Antibody Fv variants against plastocyanin

Target, plastocyanin from a Gammaproteobacteria bacterium: MSAFSFLLVPDLAAETVEVEIYKYQYHPKVVQVRVGDTVRWVNRERRQYHSVQLHRDGSDDEPLDSGYLFPQERWEQTFTQLGRYSYLCGPHPDMSGRVEVVE

Starting Fv, with heavy (HC) and light (LC) chains each numbered sequentially: VH: QVQLVESGGGVVKPGGSLRVSCVVSGFTFSDYDMHWVRQAPGKGLEWVSSISDDGNTTNYAESVKGRFTISRDNAKNSLYLQMNSLRAEDTAVYYCARGIYEIGRGFWFDPWGQGTLVTVSS VL: QAVVTQPPSVSGAPGQRVIISCTGSGSKIVPLDRAHWYQQLPGTAPKLLIYGNNNRPSGVPDRFSGSKSGTSASLAITGLQAEDEADYYCQSSLMDNIYVFGGGTKLTVL

All structures and changes in binding were computed, not measured.

The predicted result for LC K28Y, I29P and M95K was an improvement. LC K95 kept methionine's contacts with target Y49 and P91, adding packing against H92 and a hydrogen bond to the P91 backbone. LC P29 traded isoleucine's contacts for a backbone bond to target Y68, while LC position 28 remained unengaged. No single substitution could be credited. This variant became the parent sequence.

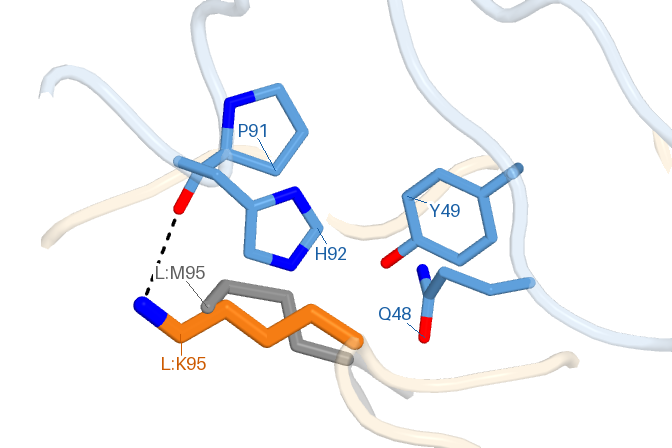
LC M95K beside target Q48, Y49, P91 and H92, with the old side chain gray, the new one orange and the target blue. These views use one predicted model apiece and draw its polar contacts as dashes; the description keeps to bonds found in a majority of the models.

With HC G99L and LC D33E, N53S and L94G, the Fv was expected to bind better. None of these positions more than grazed the target, but LC Y28 gained a hydrogen bond to target Q53, perhaps because the light-chain loops settled differently. All four substitutions were carried forward.

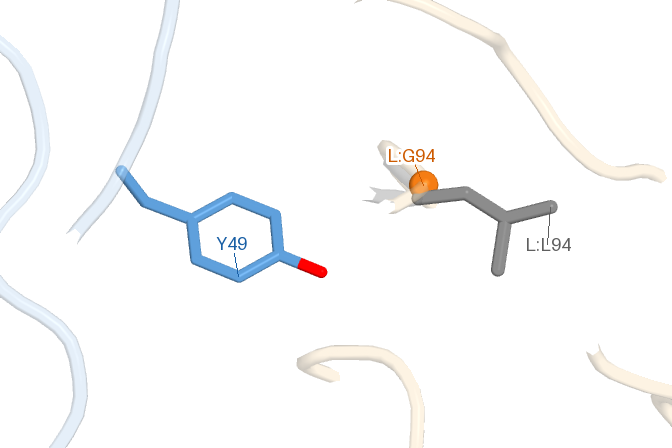
LC L94G near target Y49.

The sequence containing HC I103K and LC Y28M, P31Y and R34N was predicted to bind far more loosely and was dropped. No reliable complex emerged. In the parent sequence, HC I103 rested on target Q72, LC Y28 on target G90 and P91, and LC P31 on target Y49, Y68 and F70, while LC R34 paired with target E73. Disturbing any of these could have mattered.

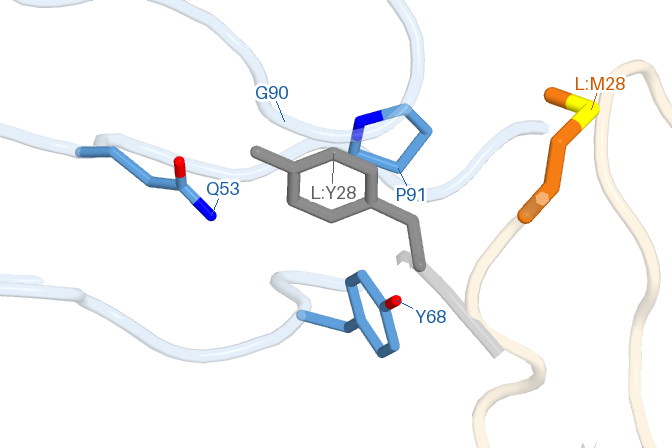
LC Y28M overlaid on the parent pose, with target Q53, Y68, G90 and P91.

For LC Y28N and G94R, the computed change was about neutral, so the parent sequence stayed. LC N28 lost the bond to target Q53 but still lay against G90 and P91 and bonded to the G90 backbone, suggesting that a smaller polar residue could serve here. LC R94 only brushed target Y49.

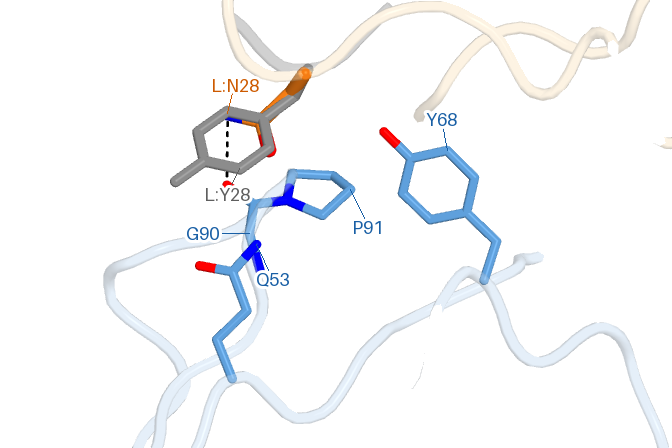
LC Y28N with target Q53, Y68, G90 and P91.

Making HC D33N and D53G with LC R34L was predicted to leave binding far worse, and the variant was discarded. It removed the charges behind the salt bridges from HC D33 to target R47, HC D53 to target R46 and R47, and LC R34 to target E73. Lost charge pairing was a plausible cause, although the Fv could not be placed with confidence.

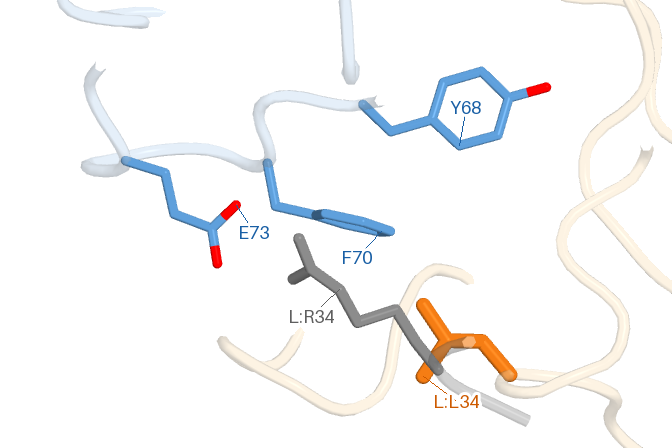
LC R34L with target Y68, F70 and E73.

The variant carrying HC Y101A and LC V30R, E33R and R34Q was modelled as binding far more weakly and was set aside. Its geometry was uncertain. Alanine lacked the ring and hydroxyl of HC Y101, which had covered target F70 and P71 and bonded to the P71 backbone. Neutral LC Q34 could not form a salt bridge with target E73. The other two positions had been peripheral.

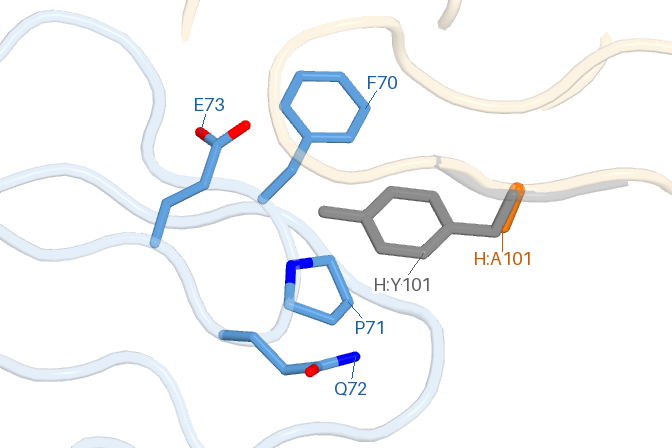
HC Y101A overlaid on the parent pose, with target F70, P71, Q72 and E73.

LC Y28N, P29Y and P31I amounted to a predicted setback and were not kept. LC I31 retained proline's aromatic partners. LC Y29 moved its backbone bond from target Y68 to Y49 and reached G90 and P91, while LC N28 disengaged. Since asparagine had held that patch earlier, the new tyrosine may have displaced it.

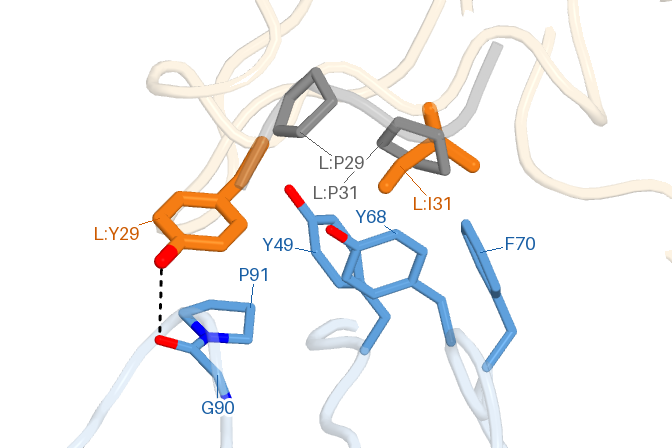
LC P31I and P29Y with target Y49, Y68, F70, G90 and P91.

With LC Y28L, V30D and G94L, binding was expected to be far worse, and the parent sequence stood. LC L28 lost the hold on target Q53, G90 and P91, and LC S93 stopped packing against target Y49. LC D30 and L94 made only glancing contact. New packing by LC P29 and N97 apparently did not compensate.

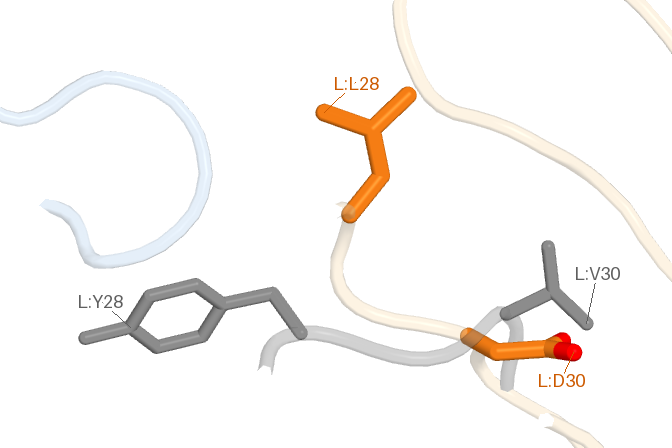
LC Y28L and V30D, with the parent binder overlaid on the new pose.

The sequence containing HC S52R and LC P31F, R34S and D96G had far weaker predicted binding and was rejected. Without a dependable pose, the cause stayed open. LC S34 could not replace the salt bridge to target E73, LC F31 may have crowded the target's aromatic patch, and LC G96 left no side chain near target Y24 and H92. HC R52 also put positive charge near target R47.

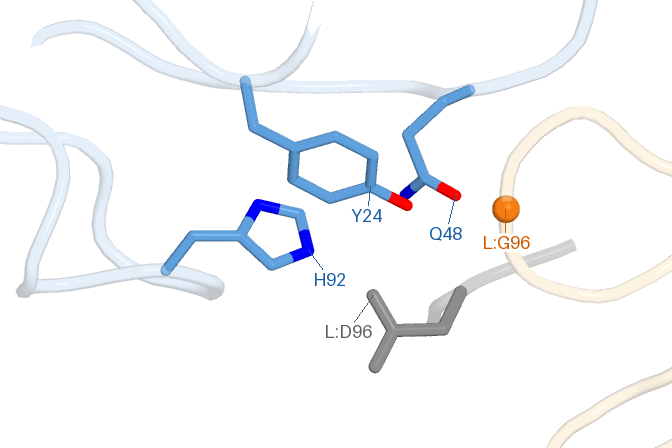
LC D96G with target Y24, Q48 and H92.

For HC D31S and LC Y99Q, the prediction was an improvement. Neither position contacted the target steadily, before or after. However, LC S93 gained a backbone hydrogen bond to target Y49, and LC G94 and K95 gained them to target Q48, while LC K95 lost its bond to the target P91 backbone. The benefit was probably indirect, through a better seated CDR-L3 loop. This became the parent sequence.

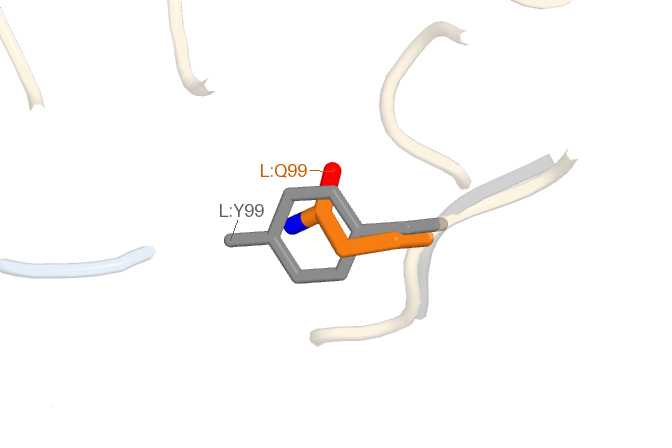
LC Y99Q, with no target residue close enough to draw.

Introducing HC D33S and LC P31V, S93Y and G94N was expected to make binding far worse, so none was retained. Target R47 lost its salt bridges to both HC D33 and D53. LC V31 packed much as proline had, but the bulky LC Y93 contacted target F70 instead of Y49. Backbone bonds from LC P29 to target Y68 and LC K95 to target Y49 disappeared, suggesting shifted loops.

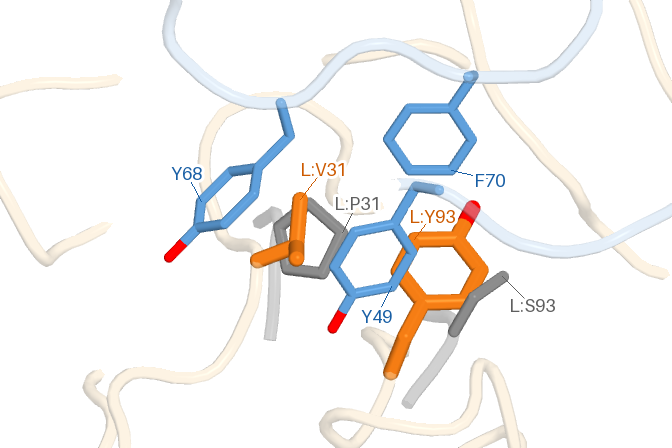
LC P31V and S93Y with target Y49, Y68 and F70.

The variant with HC D33N and G104A and LC P31Y and G94Y was computed to bind far more loosely and was dropped. It gave no trustworthy structure. It removed a charge facing target R47, enlarged LC position 31 and replaced glycines whose backbones had bonded to target E73 and Q48. Either crowding or lost charge could have contributed.

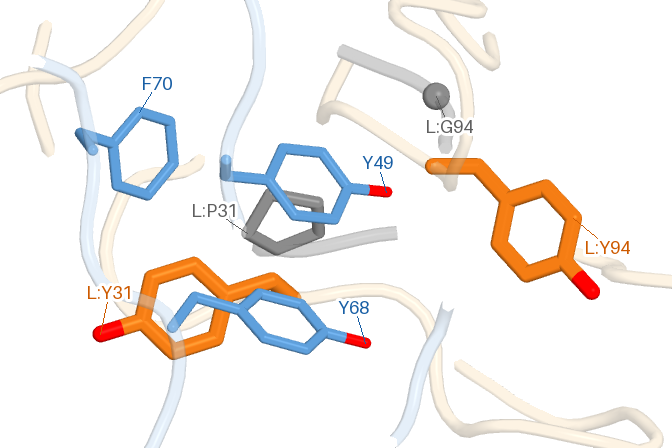
LC P31Y and G94Y with target Y49, Y68 and F70.

HC F107R with LC P29L was a large predicted setback, leaving the parent sequence unchanged. HC F107 had nestled against target R47, F70 and P71, where arginine would probably bury a charge next to a like charge. The pose was unresolved, however, and replacing the rigid LC P29 might also have disturbed its backbone bond to target Y68.

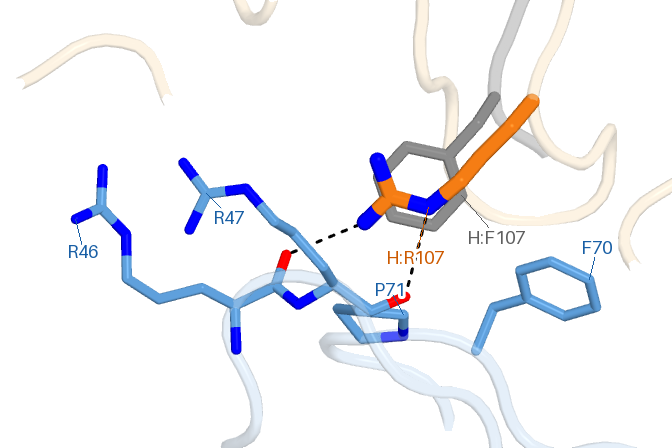
HC F107R with target R46, R47, F70 and P71.

With HC S31D and LC Y28A and I98T, the Fv was expected to bind worse and was not kept. LC A28 lost tyrosine's hydrogen bond to target Q53 and its packing against G90 and P91. The short side chain offered the simplest explanation, though the other substitutions, both out of steady contact, could have acted indirectly.

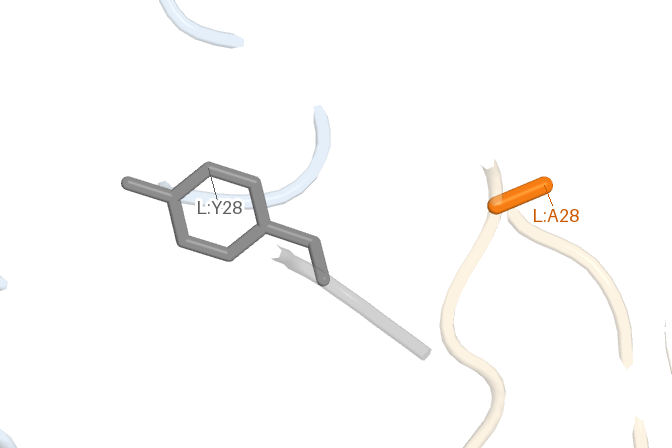
LC Y28A, with the parent binder overlaid on the new pose.

The sequence containing HC D33W and G104Y and LC D96N was predicted to bind more loosely and was set aside. Target R47 lost its salt bridges, and LC N96 lost the backbone bond to target Q48. New contacts may have softened the loss: HC W33 lay against target R46 and R47, HC S50 and N59 bonded to target R47, and HC Y104 packed against target E73 while keeping its backbone bond.

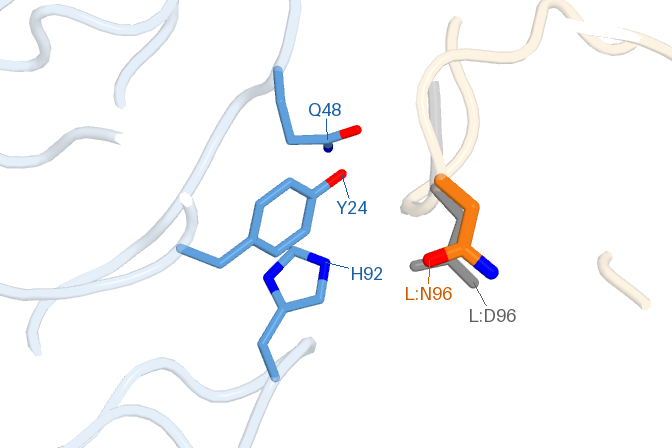
LC D96N with target Y24, Q48 and H92.

The computed outcome for HC Y101G and LC Y28L, E33F and G94M was a large setback, and the parent sequence remained. No binding mode could be assigned confidently. Losing both the HC tyrosine over target F70 and P71 and the LC tyrosine over target G90 and P91 was a likely contributor.

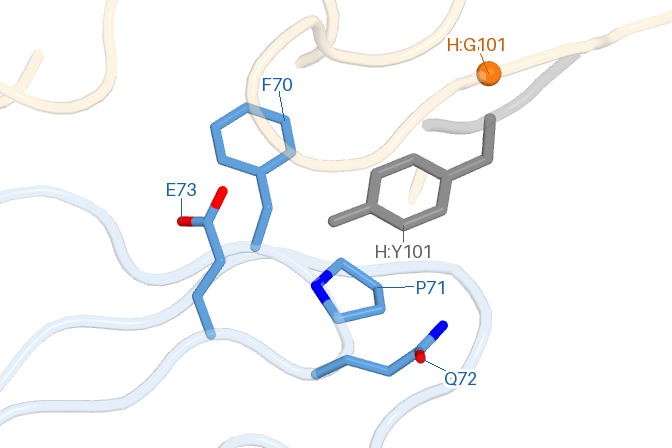
HC Y101G overlaid on the parent pose, with target F70, P71, Q72 and E73.

Given HC D33W and LC P31A and D96P, the Fv was predicted to bind far worse and was discarded. Its placement was again uncertain. Besides the lost charge opposite target R47, LC A31 offered the target's aromatic patch less surface, and LC P96 may have distorted the backbone that had bonded to target Q48.

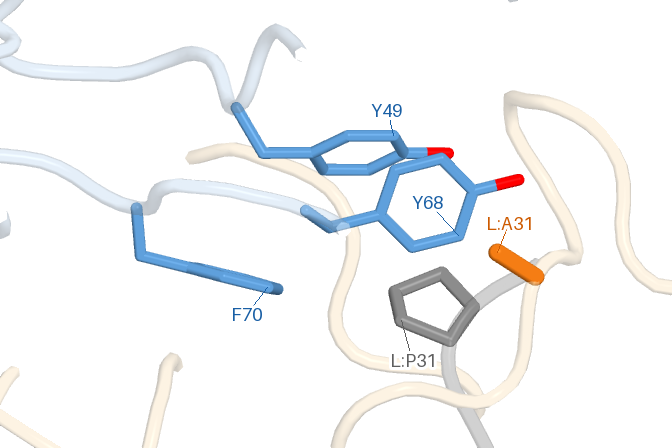
LC P31A overlaid on the parent pose, with target Y49, Y68 and F70.

The best design carried HC D31S and G99L with LC K28Y, I29P, D33E, N53S, L94G, M95K and Y99Q. It was predicted to bind far better than the start, with a confidently modelled interface.

Final sequence: VH: QVQLVESGGGVVKPGGSLRVSCVVSGFTFSSYDMHWVRQAPGKGLEWVSSISDDGNTTNYAESVKGRFTISRDNAKNSLYLQMNSLRAEDTAVYYCARLIYEIGRGFWFDPWGQGTLVTVSS VL: QAVVTQPPSVSGAPGQRVIISCTGSGSYPVPLERAHWYQQLPGTAPKLLIYGSNNRPSGVPDRFSGSKSGTSASLAITGLQAEDEADYYCQSSGKDNIQVFGGGTKLTVL

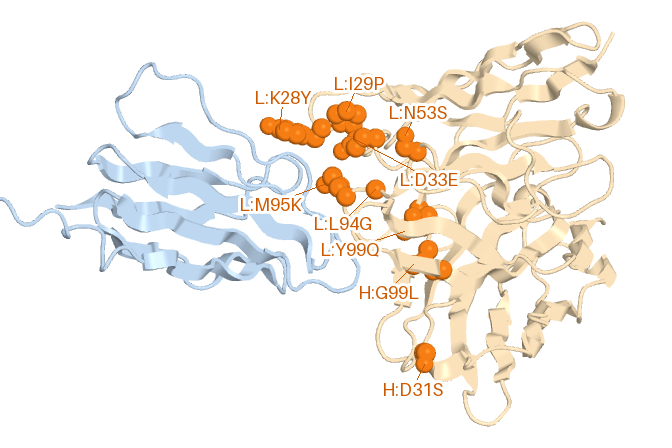
The final complex, with the target pale blue, the binder pale orange and substituted side chains as orange spheres.

Because substitutions always came in groups, preferences at single positions remained inferences. The predictions favored acidic residues at HC 33 and 53 facing target R46 and R47, and arginine at LC 34 facing target E73. They favored aromatic rings at HC 101 and 107 over target F70 and P71, and a compact proline at LC 31 against target Y49, Y68 and F70. LC 28 suited a side chain able to both pack and hydrogen bond near target G90 and P91, whether tyrosine or, in one setting, asparagine. LC 93 to 97 held target Q48 and Y49 largely through backbone bonds, so loop shape seemed to matter most there. The changes to avoid were neutralizing the paired charges, stripping the HC aromatic rings, placing a purely aliphatic residue at LC 28 and adding bulk at LC 31 or 93.